# Fitting a nanobody to a DUF3805 domain-containing protein

How does a binder grip a surface that mixes oily and polar groups? This site on a DUF3805 domain-containing protein from a Planctomycetaceae bacterium spans a helix, a neighboring strand and the N-terminus. Covering its nonpolar side chains releases water favorably, but burying its polar groups carries a cost unless they find new hydrogen-bond partners.

Target sequence: MPQTFEHAELKFLYPENWKIIEQQNDSAICQSVTLQNEGTILWSVYRYDGQMDTEELIGQAVRAIHTEYEDHEETANYQINVGDEELVGIRMFFNYLDFILCMTAVTIFKNDATYMFVIQAESREYDENEIIFQALATSLLNNA

Starting nanobody: EVQLVESGGGLVQAGGSLRLSCVASGIDTSLLFMAWYRQPPGNERDWVATIGEGFTKYADSVKGRFTVSRDNAKNTLYLQMNSLEPEDTATYYCWDVFYQIWGQGTLVTVSS

A model of the two together, with the target as the first chain:
């Protein structure tokens, strides 16, 4: 059975075998939740009231990676489609031990709120699970 | 009870075509995100194609030959397979993203 996250302004379906590992519901300016699968995926969504500077938000995600990991290999523009809407941001590859990790950060403005999705996983696992990332975003944005 | 049931498999000669169906019951079709996988005899299950809201994606080995589609009114996912090759011989399964469930599979055999 799929699970439902519903708190304040965020509502979405997620897979049965994924778990909530972190959430912030008490911030005046940002609500967030992070999910983890049984592998290497960390899937996060951040919701901000109103229209935010999306380049600054994506920059914060990039700086967090730079702070946490010393070796950064490449960054590229990235986009995904959810229905008729396009979410735009960046994709970043970096090394950790013997693994190549992939991080993406994309944003959209909808219904007076700014959403940022940040996804991190081992690169092959990332590619294998892209449809799940789109399904989660679709479920969330359909409820926005 | 949520179920996925594949059908349409069979024996076909190389170069031929088949259309597979996956009928979903007990699932809300408005958010249908599904995939086709296949398991060749004696091998692991390999990803074939994915369909979601506004996109489709295919494994390189089937691009241009296979087409995934859906009919939401019938709660059914399709896989149109053209220009079949013996290497396409496998049991084909459908899979649902949110329910994390598999169908029972339908066998496709492509003879040379």
């Amino acid at each position: 059975m799929p699970q439902t996250f519903e708190h304040a302004e965020l509502k979405f379906l997620y897979p049965e075998n994924w778990k909530i590992i972190e959430q912030q519901n008490d911030s005046a300016i940002c609500q967030s939740v992070t999910l983890q699968n049984e592998g290497t995926i960390l899937w996060s969504v951040y919701r901000y009231d109103g229209q935010m500077d999306t380049e600054e938000l994506i920059g914060q995600a990039v700086r967090a990676i730079h702070t946490e990991y010393e070796d950064h290999e490449e960054t590229a523009n990235y986009q995904i489609n959810v229905g008729d809407e396009e979410l735009v941001g960046i994709r970043m590859f970096f090394n950790y031990l013997d693994f190549i990790l992939c991080m993406t950060a994309v944003t959209i403005f909808k219904n007076d709120a700014t959403y940022m999705f940040v996804i991190q996983a081992e690169s092959r696992e990332y590619d294998e699970n892209e449809i799940i990332f789109q399904a989660l975003a679709t479920s969330l944005l359909n409820n926005a | 009870e949520v179920q996925l049931v594949e059908s349409g498999g069979g024996l076909v000669q190389a170069g031929g075509s088949l259309r597979l169906s996956c009928v979903a019951s007990g699932i809300d079709t408005s958010l249908l995100f599904m995939a086709w996988y296949r398991q060749p005899p004696g091998n692991e299950r390999d990803w074939v194609a994915t369909i979601g809201e506004g996109f489709t994606k295919y494994a390189d080995s089937v691009k241009g030959r296979f087409t995934v589609s859906r009919d939401n009114a019938k709660n059914t996912l399709y896989l149109q397979m053209n220009s079949l090759e013996p290497e396409d011989t496998a049991t084909y399964y459908c899979w649902d993203v949110f329910y994390q469930i598999w169908g029972q599979g339908t066998l496709v055999t492509v003879s040379s």

All structures and binding outcomes here are computed, and none comes from an experiment. Residues are numbered sequentially along each chain, not by an antibody scheme. Every mutation is in the binder, and each mutant is compared with the template, the best design so far.

## The CDR1 and CDR3 side chains

What does Phe33→Gly/Met34→Val do in CDR1?

Prediction: The mutant ranks worse and is set aside. Phe33 lies against Ile131, Ala135 and Thr138 of the target helix, while binder Met34 makes no consistent contact. The mutant cannot be placed reliably on the target. Losing the ring is a plausible cause, though the change at 34 could also disturb the loop.

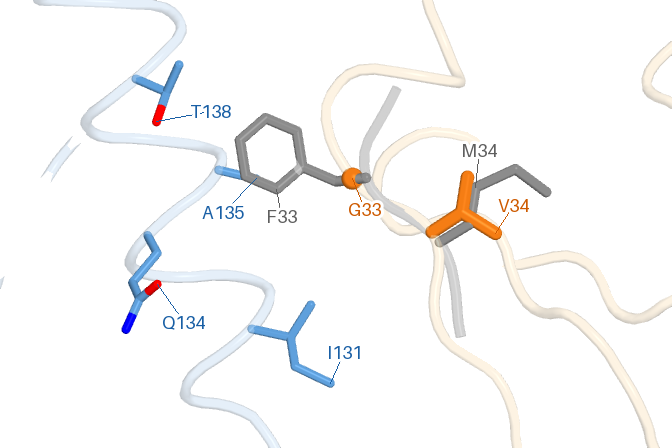
Phe33→Gly/Met34→Val, with old side chains in gray, new in orange, and target Ile131, Gln134, Ala135 and Thr138 in blue. In every panel, a dashed line is a polar contact in that particular model; a bond that most other predictions lack is treated as absent in the text.

How does Tyr99→Asn in CDR3 fare?

Prediction: It ranks better and becomes the template. Tyrosine rests against target Pro2, whereas the smaller asparagine only grazes target Met1 and Pro2. Binder Trp95 also loses its contact with target Ile132, so the contacts do not explain the gain. A compact polar group may simply suit the exposed chain end.

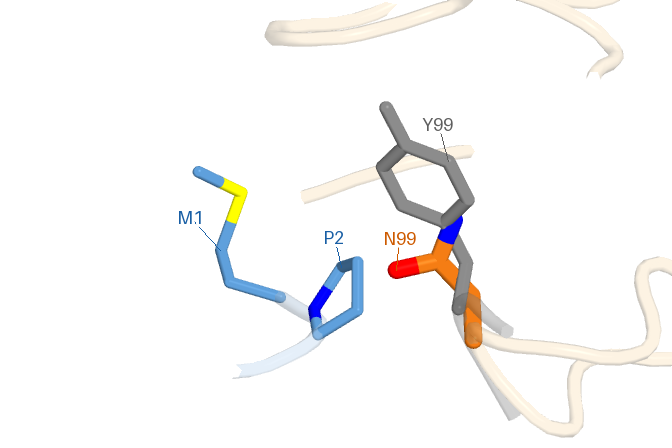
Tyr99→Asn beside target Met1 and Pro2.

## CDR2 and its CDR1 neighbors

What follows from Ile27→Thr/Gly54→Ser?

Prediction: The calculation disfavors the pair, and the template stands. Ile27 loses a faint contact with target Met1, and position 54 no longer brushes target Gly83 and Asp84. Binder Asn99 gains a hydrogen bond to the target Met1 backbone, but that does not rescue the mutant. Altered loop shape is a possible cause, and neither mutation is isolated.

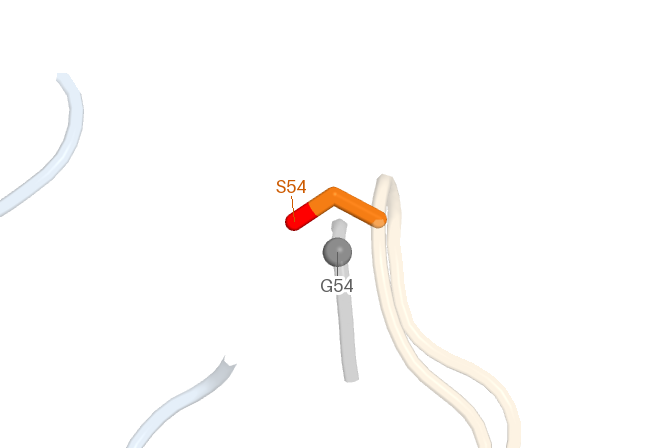
Gly54→Ser, with no target residue near enough to be drawn.

Where does Phe33→Val/Glu53→His rank?

Prediction: It ranks far worse and is dropped. In the template, Phe33 covers target Ala135 and Thr138, and binder Glu53 hydrogen-bonds to target Asn142. No dependable binding arrangement emerges for the mutant. Valine offers less surface than the ring, and histidine changes both charge and hydrogen-bond geometry, so either could be responsible.

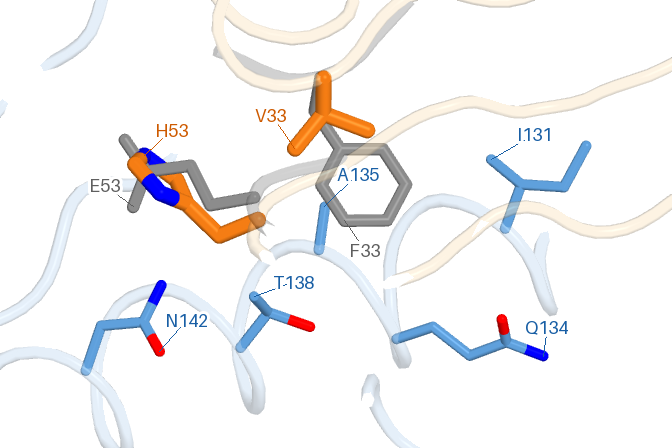
Phe33→Val/Glu53→His laid onto the template's pose, near target Ile131, Ala135, Thr138 and Asn142.

What is the effect of Asp28→Gly?

Prediction: The ranking is about the same, and Asp28 stays. The aspartate leans on target Met1, while glycine only skims target Met1 and Pro2. This contact with the chain end appears to contribute little.

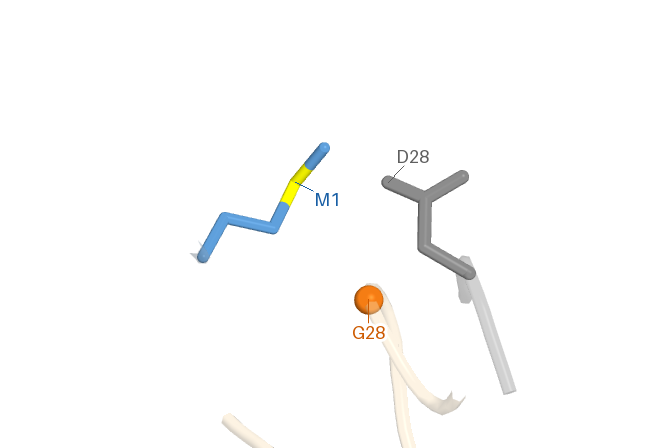
Asp28→Gly beside target Met1.

How does Glu53→Thr fare on its own?

Prediction: Predicted binding is much weaker, so Glu53 is kept. Glutamate hydrogen-bonds to target Asn142, and with threonine the whole complex becomes uncertain. The shorter, neutral side chain probably cannot stand in for the carboxylate. This sensitivity suggests that the earlier histidine may have contributed to that mutant's loss.

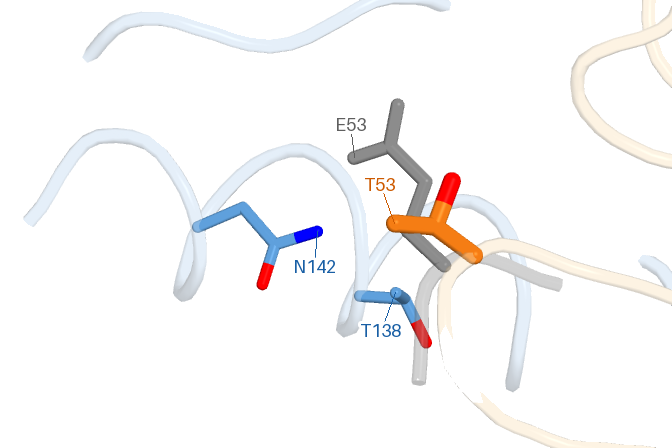
Glu53→Thr near target Thr138 and Asn142.

What happens when Phe55→Tyr adds a hydroxyl to CDR2?

Prediction: Predicted binding is essentially unchanged, and the template keeps Phe55. Phenylalanine contacts target Gly83, whereas tyrosine lies against target Gln134 and hydrogen-bonds to it. The new bond may only repay the cost of taking both groups away from water.

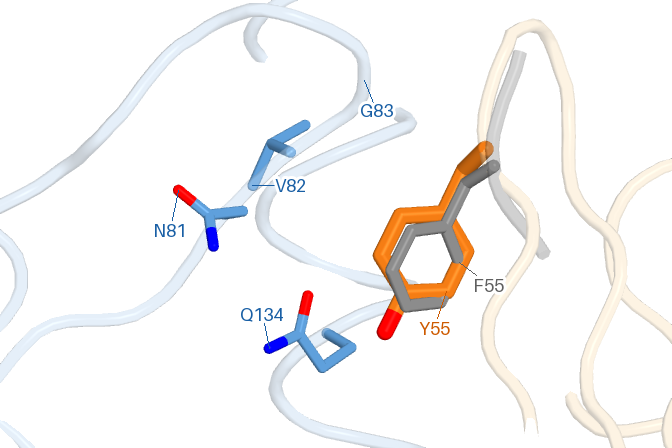
Phe55→Tyr with target Asn81, Val82, Gly83 and Gln134.

## Between the target's helix and N-terminus

How does Lys57→Gln/Phe98→Tyr compare with the template?

Prediction: This is a predicted gain, and both mutations are carried forward. In CDR2, Lys57 hardly reaches target Gln134, but glutamine hydrogen-bonds to it. In CDR3, Phe98 sits among target Pro2, Leu13, Tyr14 and Ala135. Tyrosine keeps these contacts except Tyr14 and adds a hydrogen bond to the Ala135 backbone. Both new side chains thus find polar partners, and the credit cannot be divided between them.

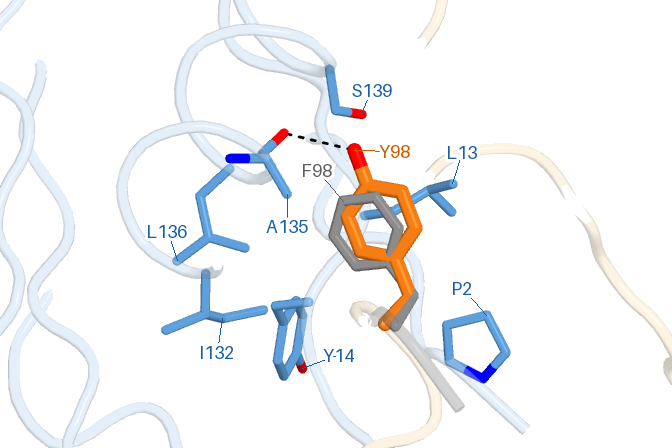
Phe98→Tyr among target Pro2, Leu13, Tyr14, Ile132, Ala135, Leu136 and Ser139.

What comes of Tyr98→Val/Asn99→Ser?

Prediction: The pair is strongly disfavored by the calculation and is discarded. In the template, Tyr98 bridges target Pro2, Leu13 and Ala135 and bonds to the Ala135 backbone, while binder Asn99 bonds to the target Met1 backbone. The mutant has no trustworthy placement. Valine lacks both ring and hydroxyl, and serine has less reach than asparagine, so either mutation may contribute.

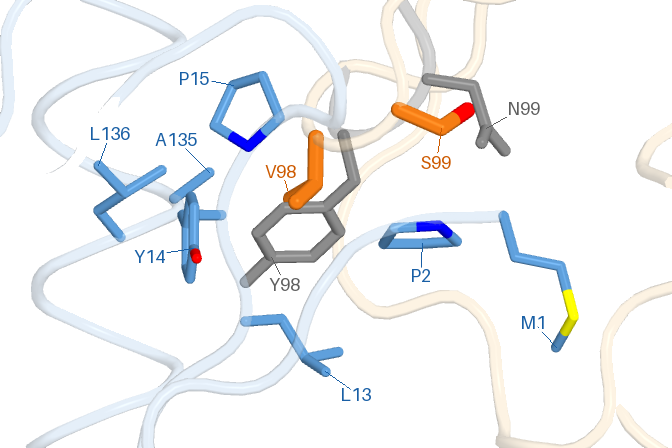
Tyr98→Val/Asn99→Ser near target Met1, Pro2, Leu13, Tyr14 and Ala135.

What does Asp28→Gly do in the current template?

Prediction: It again ranks about level and is not adopted. Aspartate's contact with target Met1 fades to a light touch with glycine. Seeing this in a second background supports the inference that the side chain is dispensable.

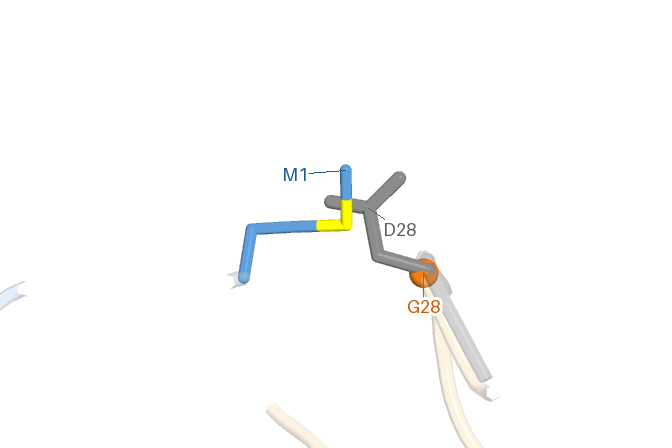
Asp28→Gly next to target Met1.

## The helix face and its borders

How does the calculation treat Asp28→Val/Phe33→Ile?

Prediction: The result is a large predicted loss, leaving the template unchanged. Asp28 meets target Met1, and binder Phe33 spreads over target Ile131, Gln134, Ala135 and Thr138. The mutant's contacts are too uncertain to read. Since position 28 tolerates glycine, suspicion falls on isoleucine, which is hydrophobic but has no broad, flat face. A cost from valine remains possible.

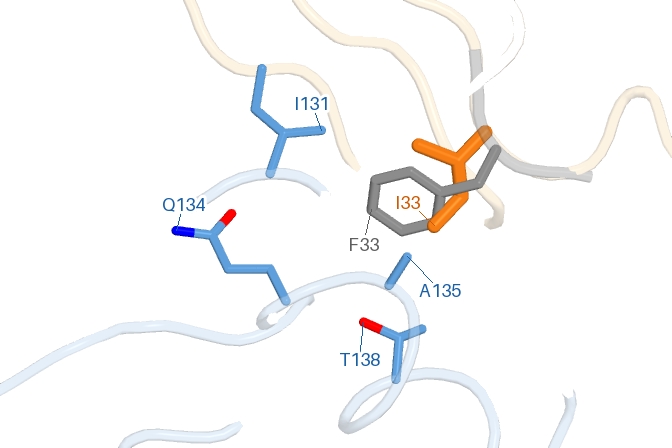
Phe33→Ile facing target Ile131, Gln134, Ala135 and Thr138.

What if Leu32→Phe/Phe33→Leu swaps these neighbors?

Prediction: The swap ranks far worse and is not kept. In the template, Leu32 just brushes target Leu13, while binder Phe33 covers the helix. After the swap, the nanobody finds no convincing position. A ring at 32 apparently cannot replace one at 33, although its added bulk could be harmful in itself.

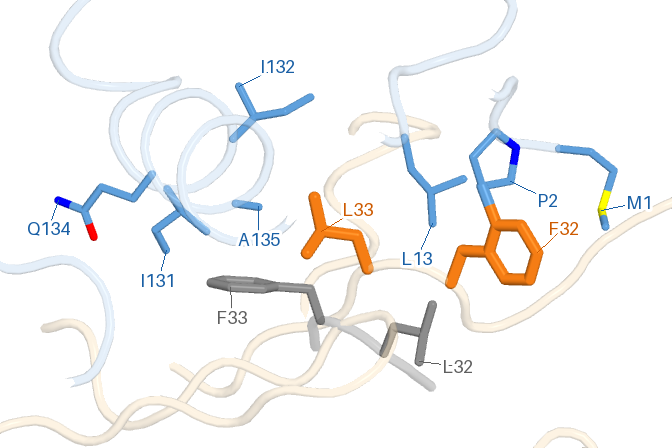
Leu32→Phe/Phe33→Leu near target Leu13, Ile131, Ile132, Gln134 and Ala135.

What does Gln100→Trp do in CDR3?

Prediction: Predicted binding is far weaker, and Gln100 remains. Glutamine rests against target Pro15, but the tryptophan mutant yields no reliable complex. The rigid indole may crowd this border or reshape CDR3, though there are no mutant contacts to confirm either idea.

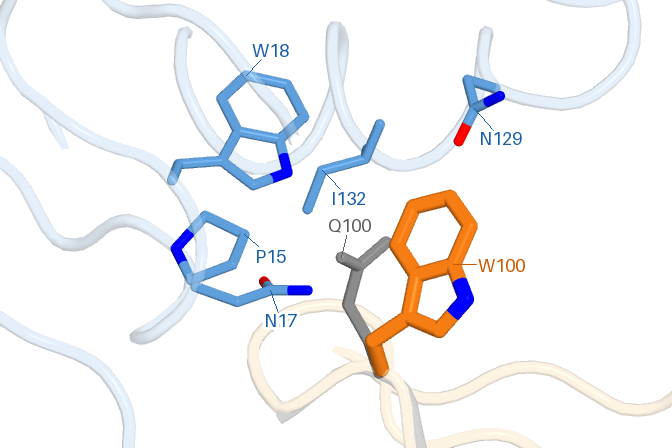
Gln100→Trp laid onto the template's pose, near target Pro15, Asn17, Trp18, Asn129 and Ile132.

How does Phe33→Trp fare in CDR1?

Prediction: The calculation favors it, and it becomes the template. Tryptophan keeps phenylalanine's contacts with target Gln134, Ala135 and Thr138 but gives up Ile131. Elsewhere, binder Tyr98 gains contact with target Tyr14 and Ile132, while binder Trp47 and Phe55 part from target Ile131 and Gly83, respectively. The larger ring may shift the nanobody so that CDR3 seats more snugly.

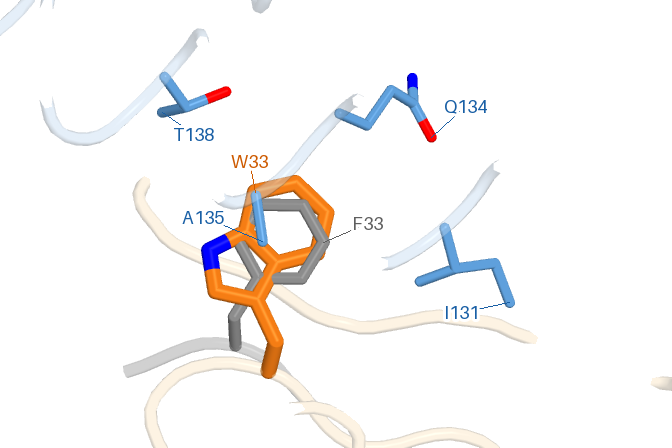
Phe33→Trp facing target Ile131, Gln134, Ala135 and Thr138.

What is the effect of Asp28→Tyr?

Prediction: There is no appreciable change in rank, so Asp28 is retained. Aspartate touches target Met1, whereas tyrosine makes no lasting target contact. Like glycine, it suggests that this peripheral contact matters little.

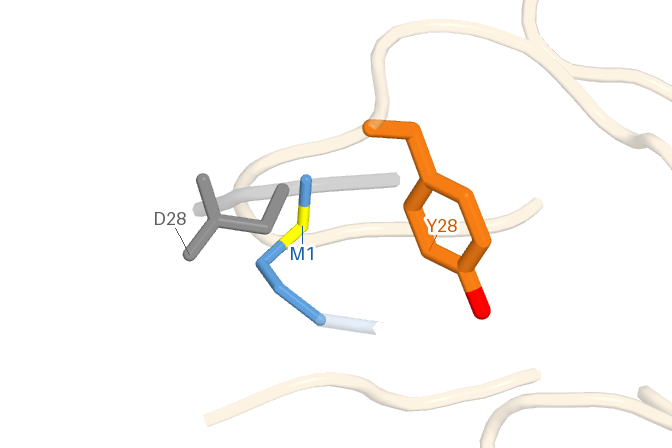
Asp28→Tyr beside target Met1.

## The whole interface

The best design carries Phe33→Trp/Lys57→Gln/Phe98→Tyr/Tyr99→Asn. It ranks far better than the starting nanobody, and its interface is predicted with moderate confidence.

Final nanobody: EVQLVESGGGLVQAGGSLRLSCVASGIDTSLLWMAWYRQPPGNERDWVATIGEGFTQYADSVKGRFTVSRDNAKNTLYLQMNSLEPEDTATYYCWDVYNQIWGQGTLVTVSS

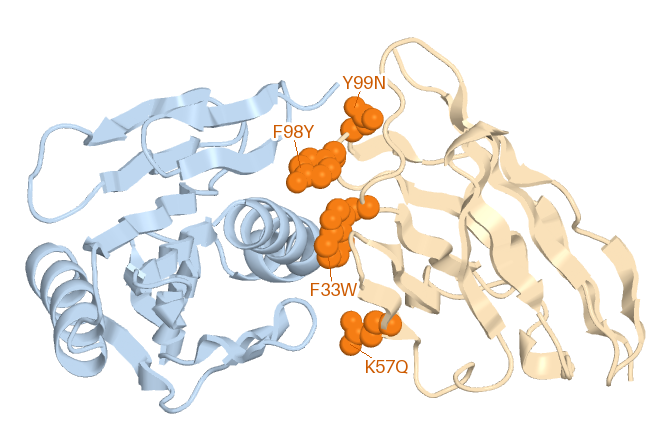
The final complex, with the target in pale blue, the binder in pale orange and the side chains that differ from the start as orange spheres.

The predictions favor aromatic anchors at binder positions 33 and 98. Tryptophan at 33 covers the target helix and outranks phenylalanine. Tyrosine at 98 nestles among target Pro2, Leu13, Tyr14, Ile132 and Ala135, hydrogen-bonding to the backbones of Leu13 and Ala135. Around these anchors, binder Val97 supplies nonpolar contact with target Ile131 and Ile132, and either phenylalanine or tyrosine at 55 can meet target Gln134.

Among the binder's polar residues, the predictions favor asparagine at 99, which bonds to the target Met1 backbone, along with glutamate at 53 and glutamine at 100. Gln57 is supported only in combination with Tyr98. The hydrogen bonds seen earlier for Glu53 and Gln57 are not among the final model's main contacts, so their structural roles are less certain.

Binder position 28 accepts glycine or tyrosine without benefit. The predictions argue against threonine at 53, tryptophan at 100, shrinking 98 and 99 together, and Ile27→Thr/Gly54→Ser. They also disfavor every mutant that removes the ring at 33, although each of those carries a second mutation.